The target is the toxin YoeB from Epilithonimonas: MARRRKLNWQFEAQQDRKEIFQYWNKKNKSKEYSKRLNQLFRRKTEALKDFPYNGHTTNLENVRVLVIEKYLIVYEIFEQEVLISRIWDGRRNPEILKLK

The starting binder is a nanobody: EVQLVESGGGLVQAGGSLRLFCAASGFTISDYNMAWLRQAPGKRREWVAYIRTDGTTYYADSVRDRFTISRDNAKNTVSLQMNSLKPEDTAIYFCAASTWYQGGLIIVEAVFEHWGQGTQVTVSS

Predicted starting complex, target first:
Amino acid sequence: MARRRKLNWQFEAQQDRKEIFQYWNKKNKSKEYSKRLNQLFRRKTEALKDFPYNGHTTNLENVRVLVIEKYLIVYEIFEQEVLISRIWDGRRNPEILKLK
Amino acid sequence: EVQLVESGGGLVQAGGSLRLFCAASGFTISDYNMAWLRQAPGKRREWVAYIRTDGTTYYADSVRDRFTISRDNAKNTVSLQMNSLKPEDTAIYFCAASTWYQGGLIIVEAVFEHWGQGTQVTVSS
Repeated sequence: MARRRKLNWQFEAQQDRKEIFQYWNKKNKSKEYSKRLNQLFRRKTEALKDFPYNGHTTNLENVRVLVIEKYLIVYEIFEQEVLISRIWDGRRNPEILKLK
Repeated sequence: EVQLVESGGGLVQAGGSLRLFCAASGFTISDYNMAWLRQAPGKRREWVAYIRTDGTTYYADSVRDRFTISRDNAKNTVSLQMNSLKPEDTAIYFCAASTWYQGGLIIVEAVFEHWGQGTQVTVSS
């Protein structure tokens, strides 16, 4: 009997998301794209509560990735939760992308 | 046509060395982050070494200080120098290329755009 996991967003992932939306709002002088991107992020990450293993595998056993537009959404799978850890722009130099 | 072709594999005794080469054709590697991955029989593929377009390198813990990844953009090649080889290093070694940046701790196979066919490395005890 499998229990549905809770979905949580790490502080760092919340900051990554905020910065992504601020970038597009400023560049486009409009919130249209960031609103659509937010809806897509929410829809895809909410599905992980039921299907936590649907994301792409990584070199870390409990860590998987959703690829959404140009972004990598890194998440960790635990017994009772899925933790959204970071959101990474796959086209940027990742000097700051770290899991610990 | 886009291709990555690995070479340099073979049979070597434990403690020995091998150098693998990966030649790219149909595209220039200067715009690509390059990686070596390996797959032992019956096991999932694991990354080994990664080199970014700017030359920054990352290694899996199991090969750190023994393997060295290098790129030669002028020759359109990537190499993997493997020293102090162990039986556990026995695998098919693959070269792969991606325009996606992935950092050193997380390697996502799904974003590699071009793959070689692999070259066998066998390390006997």

The nanobody sits against target strand residues V65, V67 and L72 and the loops around H56–N59 and G90–N93, mainly through its CDR3 loop. Numbering is sequential along each chain, with no antibody scheme. Every structure and binding outcome here comes from computation, not experiment.

## Position 111

What does V111->L in CDR3 do?

Result: It is predicted to improve binding greatly and becomes the current lead. Valine only grazes target V67 and L72, whereas leucine rests against L72, probably thanks to its longer reach. Binder V108 also gains contact with target H56.

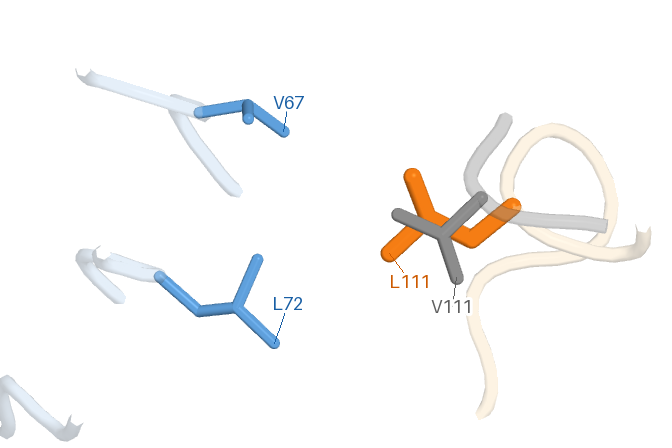
V111->L near target V67 and L72, with the old side chain gray, the new one orange and target residues blue. Only one of the repeated predictions is pictured each time, with dashes for its possible hydrogen bonds; the text goes by what most predictions agree on, which may be fewer bonds.

## Position 103

How does G103->L in CDR3 fare?

Result: This change is predicted to improve binding and is kept. Glycine hardly reaches target W88; leucine lies against it, plausibly covering part of the aromatic ring.

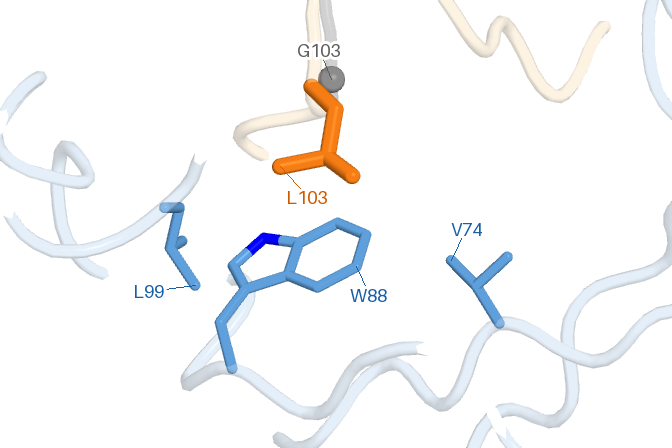
G103->L near target V74, W88 and L99.

## Positions 105 and 107

What follows from L105->G/I107->F in CDR3?

Result: The pair is predicted to improve binding and carries forward. Both positions keep their backbone hydrogen bonds to target N59, and phenylalanine adds packing there, while binder I106 leaves target V63. Neither change can be credited alone.

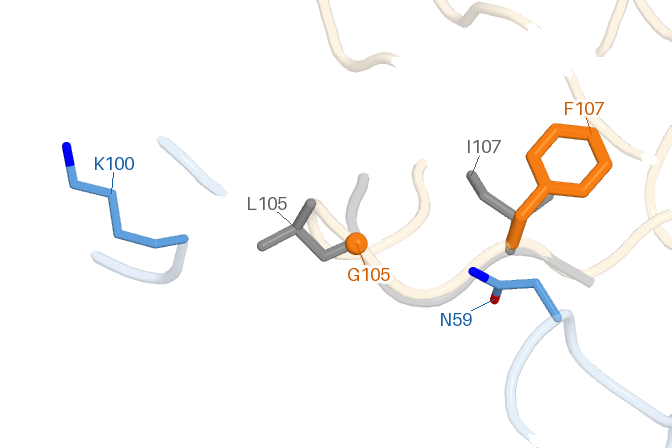
L105->G/I107->F near target N59 and K100.

## Position 101

What is the effect of Y101->N in CDR3?

Result: It is predicted to impair binding severely, so the current lead stands. Tyrosine lies along target R91, R92, N93 and P94. Asparagine keeps the backbone bonds and adds a hydrogen bond to the R92 backbone, but packs only against P94. The new bond apparently cannot replace the ring's broad contact.

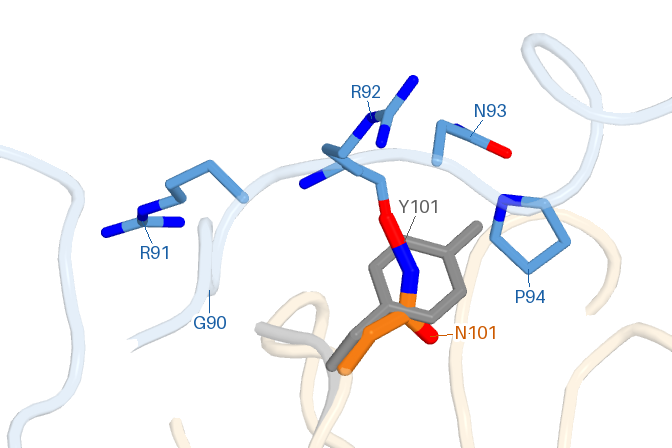
Y101->N near target G90 through P94.

## Positions 103, 107 and 111

How does L103->G/F107->I/L111->V compare?

Result: Restoring these starting residues is predicted to impair binding sharply, and the variant is dropped. Position 103 gives up packing against target R86, W88, P94, L99 and K100, and position 111 against L72. Isoleucine keeps the contacts with target N59, so the lost leucines seem the likelier cause.

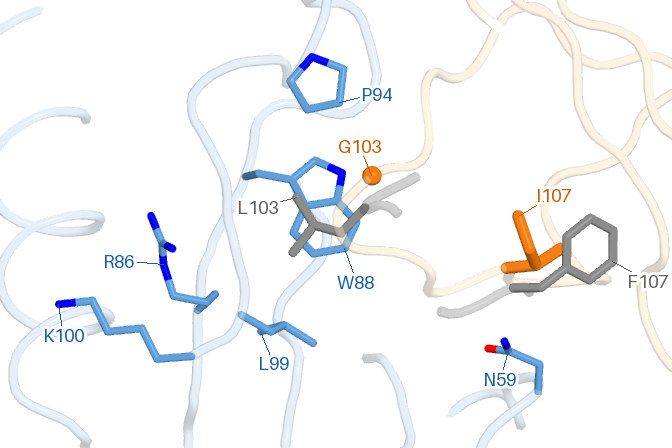
L103->G/F107->I near target N59, R86, W88 and P94.

## Positions 52, 58 and 108

What does R52->Y/Y58->W/V108->P, spanning CDR2 and CDR3, do?

Result: The set is predicted to impair binding greatly and is discarded. Position 52 shifts from target P94 to N93, and position 58 loses its faint touch on target K100. Proline still meets target H56 and V65, but neighboring binder F107 loses its backbone pairing with target N59, suggesting a distorted loop.

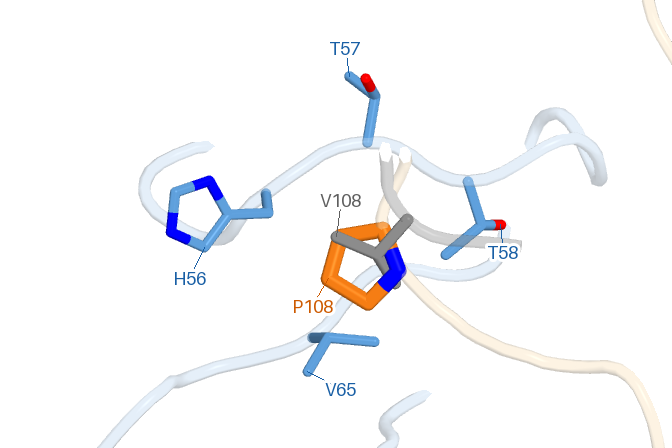
V108->P near target H56, T57, T58 and V65.

## Position 103 again

What about L103->Y?

Result: Tyrosine is predicted to impair binding, so leucine stays. It touches the same target residues and adds hydrogen bonds to target R86 and the K100 backbone. The contacts do not explain the loss.

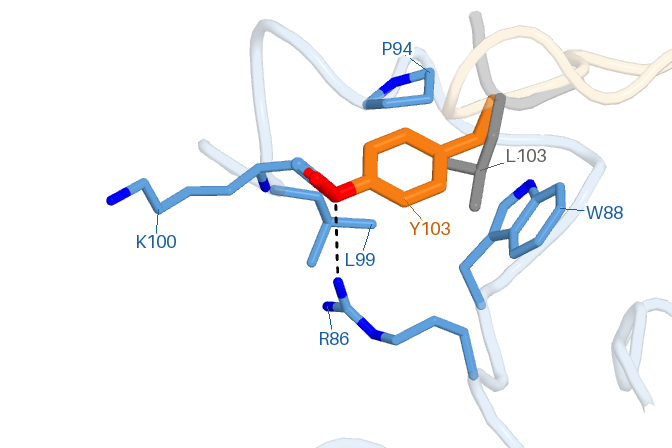
L103->Y near target R86, W88, P94, L99 and K100.

## Positions 100 and 104

How does W100->Q/G104->Y in CDR3 fare?

Result: This variant is predicted to impair binding severely and is set aside. Tryptophan spans target V67, K70, L72, G90 and R91, while glutamine reaches only G90. Position 104 also loses its backbone bond to target K100. Either loss could matter.

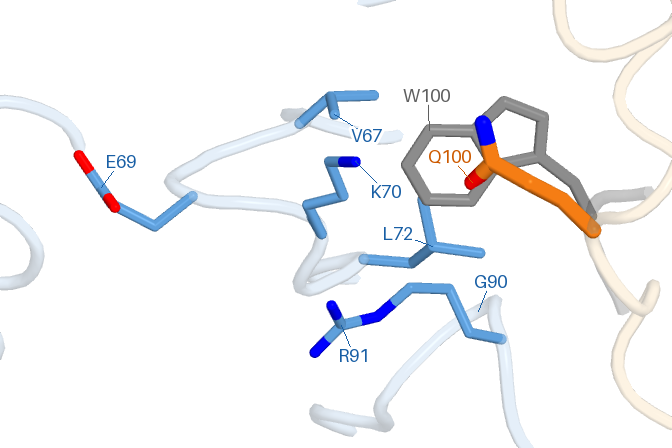
W100->Q near target V67, K70, L72, G90 and R91.

## Position 54

What follows from D54->G in CDR2?

Result: It is predicted to leave binding about the same and is not adopted. A hydrogen bond to target N93 disappears while binder T56 gains one to target E95, perhaps in compensation.

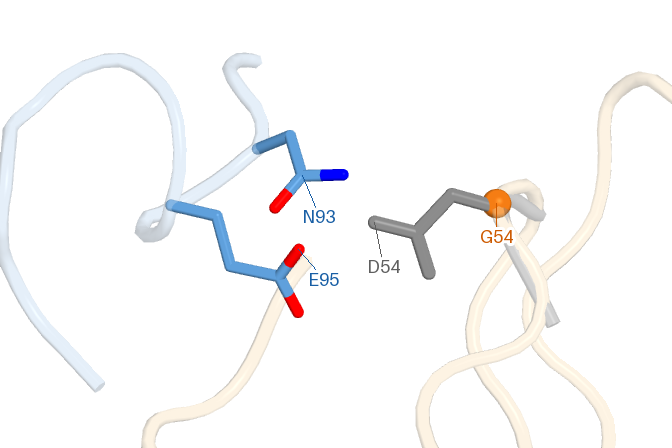
D54->G near target N93 and E95.

## Position 52

What does R52->L do?

Result: The change is predicted to impair binding and is dropped. Arginine rests on target P94, but the shorter leucine merely brushes N93. Binder L103 also loses target R86, so reduced packing may be responsible.

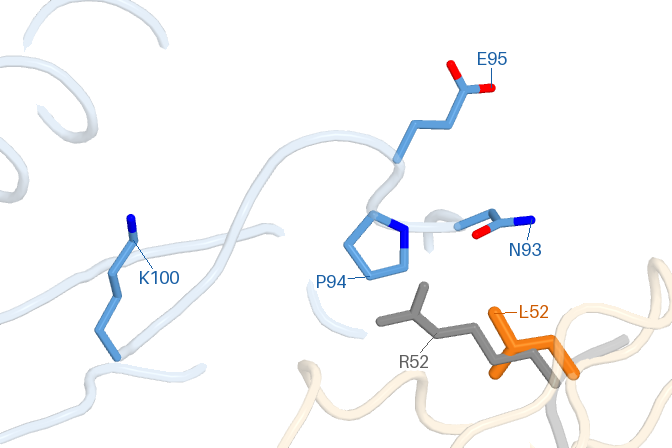
R52->L near target N93, P94 and E95.

## Positions 52, 102 and 103

How does R52->N/Q102->L/L103->Q compare?

Result: The trio is predicted to improve binding and becomes the current lead. Binder N52 trades packing on target P94 for a hydrogen bond to N93. Binder L102 only skims target L72, and Q103 keeps a smaller footprint, on target W88 and P94.

Elsewhere, binder T56 packs against target E95 and binder Y58 hydrogen-bonds to it. Binder I106 moves from target V74 to W88, while binder Y101 loses its backbone bond to W88. A better-seated CDR2 may explain the gain, though no single change is isolated.

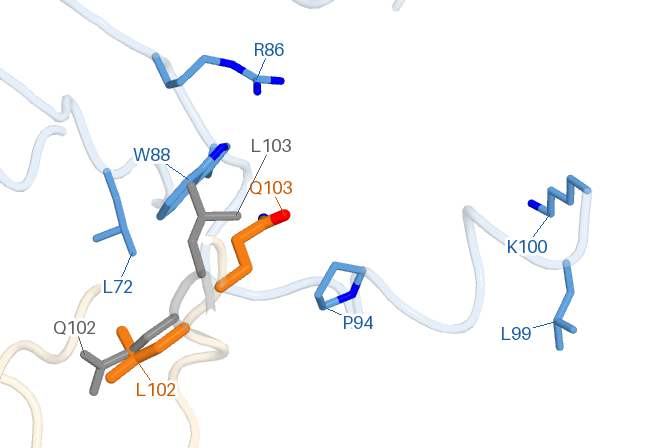
Q102->L/L103->Q near target L72, W88 and P94.

## Positions 100, 103 and 107

What is the effect of W100->L/Q103->P/F107->P?

Result: The combination is predicted to impair binding greatly and is rejected. No reliable placement emerges, so new contacts cannot be read. Proline restricts the backbone and lacks an amide hydrogen, which might disrupt the pairing of position 107 with target N59.

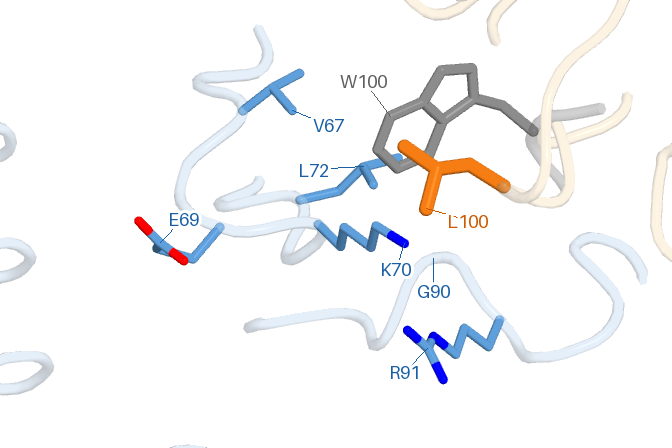
W100->L near target V67, K70, L72, G90 and R91.

## Position 106

What about I106->T in CDR3?

Result: Threonine is predicted to impair binding sharply, so isoleucine stays. Both touch target T58 and W88, but the CDR2 contacts with target N93 and E95 vanish. A smaller, more polar side chain may seat the binder less well on this largely nonpolar patch.

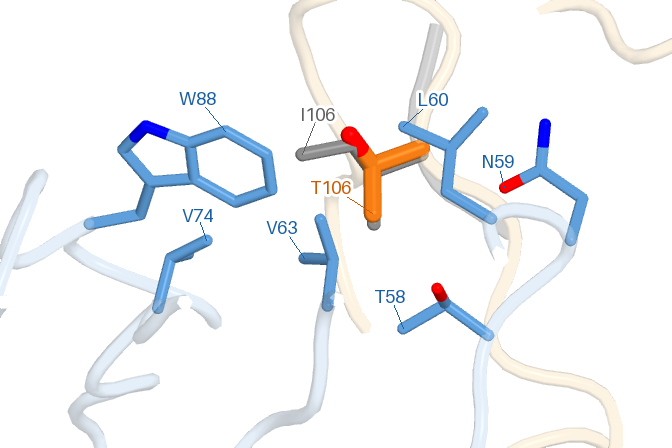
I106->T near target T58, V63, V74 and W88.

## Positions 100 and 107

How does W100->N/F107->L fare?

Result: This pair is predicted to impair binding severely and is not kept. Asparagine scarcely reaches target L72 and G90, whereas leucine preserves the contacts with target N59. That points tentatively to the missing tryptophan.

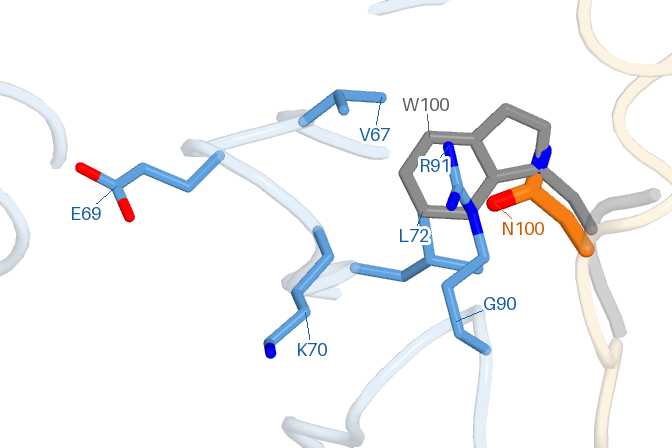
W100->N near target V67, L72 and G90.

## Positions 101 and 109

What does Y101->T/E109->R in CDR3 do?

Result: The current lead stands, as the variant is predicted to impair binding greatly. Threonine holds the backbone bond to target G90 but loses the packing along R91–P94, and CDR2 releases target N93 and E95. Position 109 only grazes target T57 either way, making the lost ring the likelier cause.

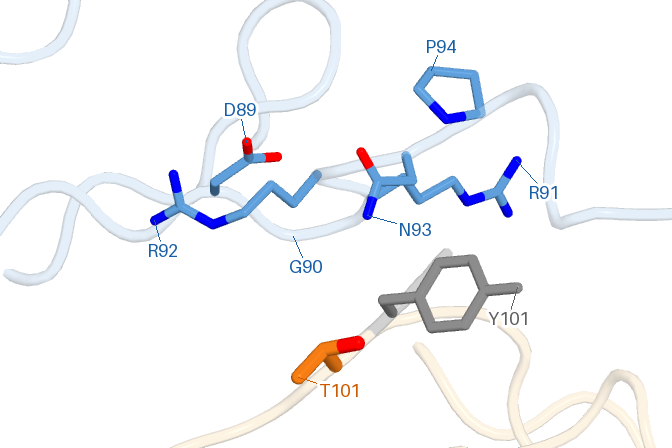
Y101->T near target D89 through P94.

## Position 106 again

What follows from I106->H?

Result: Histidine is predicted to impair binding severely and is discarded. Isoleucine nestles against target T58 and W88, but the variant cannot be placed with confidence. A polar, rigid ring may fit that space poorly.

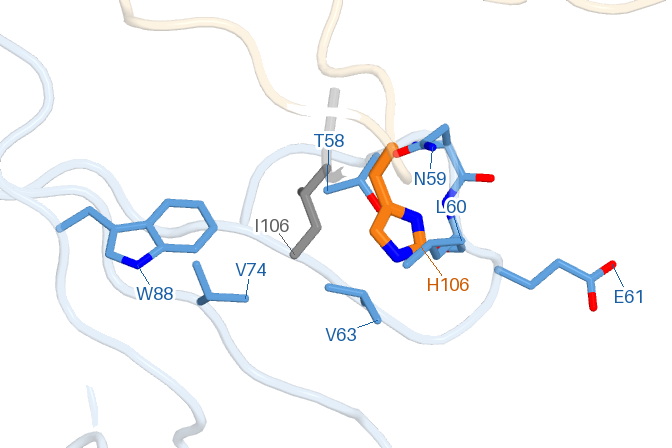
I106->H, laid onto the earlier design's pose, near target T58, V63, V74 and W88.

## Position 100

What does W100->L do alone?

Result: It is predicted to impair binding, and tryptophan remains. Leucine retains only target G90 from the broad tryptophan footprint, and binder T99 loses its hydrogen bond to target R91. Being nonpolar seems insufficient without the large ring.

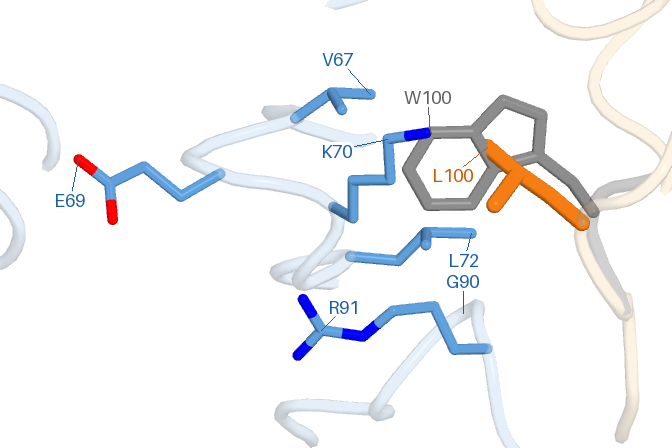
W100->L near target V67, K70, L72, G90 and R91.

## Position 107

How does F107->N compare?

Result: This change is predicted to impair binding and is dropped. The backbone bonds and packing with target N59 all persist, so the contacts leave the decline unexplained.

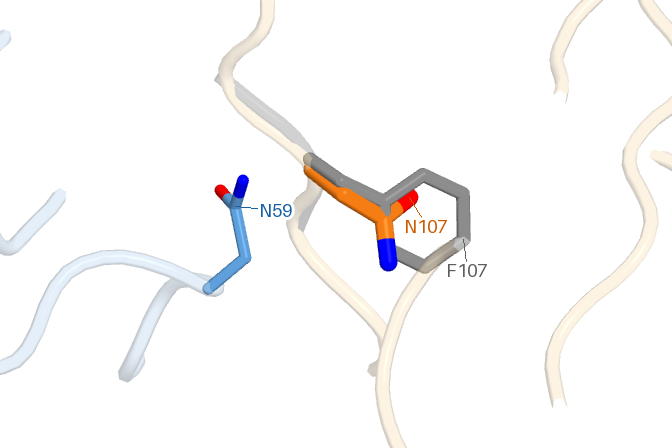
F107->N near target N59.

## Position 101 again

What is the effect of Y101->E?

Result: Glutamate is predicted to impair binding, so tyrosine stays. The backbone bond to target G90 survives, but packing along R91–P94 goes, as do the CDR2 contacts with target N93 and E95. Even near two target arginines, negative charge appears no substitute for the ring.

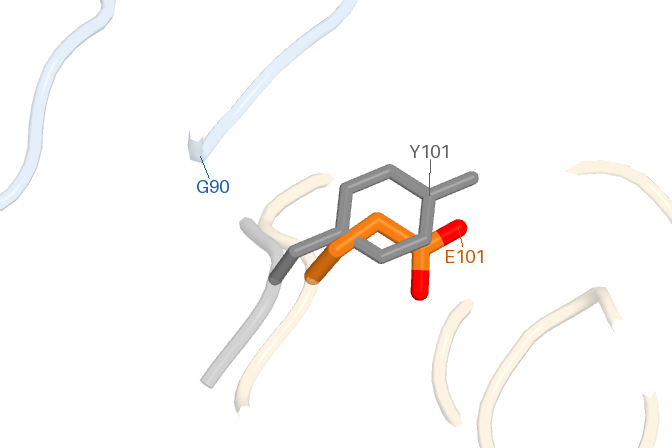
Y101->E near target G90, with the old binder laid onto the new pose.

## The best design

The best design carries R52->N/Q102->L/G103->Q/L105->G/I107->F/V111->L and is predicted to bind far better than the start, with a confidently modelled interface.

Its sequence is: EVQLVESGGGLVQAGGSLRLFCAASGFTISDYNMAWLRQAPGKRREWVAYINTDGTTYYADSVRDRFTISRDNAKNTVSLQMNSLKPEDTAIYFCAASTWYLQGGIFVEALFEHWGQGTQVTVSS

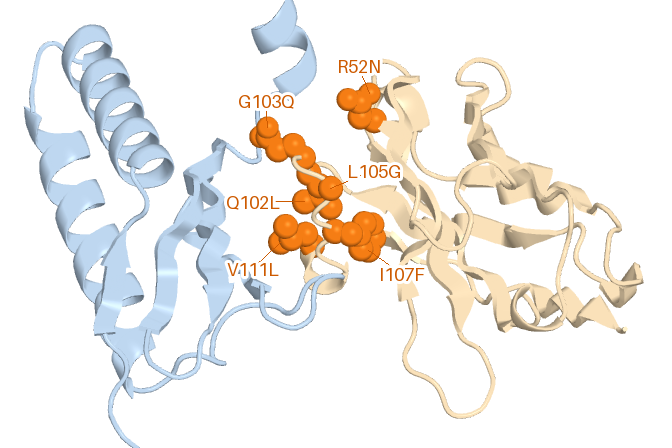
The final complex, with the target pale blue, the binder pale orange and side chains that differ from the start as orange spheres.

## What this target wants

The predictions favor a CDR3 with large aromatics at W100 and Y101, the first spanning target V67, K70, L72, G90 and R91, the second lying along R91–P94. They favor nonpolar binder I106 against target T58 and W88, and binder L111 against target L72. The binder backbone at 105 and 107 hydrogen-bonds to target N59, with phenylalanine preferred over asparagine at 107.

At binder position 103, leucine covers target W88, as does glutamine alongside its companion changes; glycine and tyrosine fare worse than leucine. In CDR2, the favored design offers polar groups, N52 and Y58, to target N93 and E95.

The predictions argue against shrinking binder W100 or Y101, making position 106 polar, or placing leucine at 52. Prolines in CDR3 also look risky, although they appear only with other changes. An extra hydrogen bond does not by itself bring better predicted binding, especially when it costs broad packing.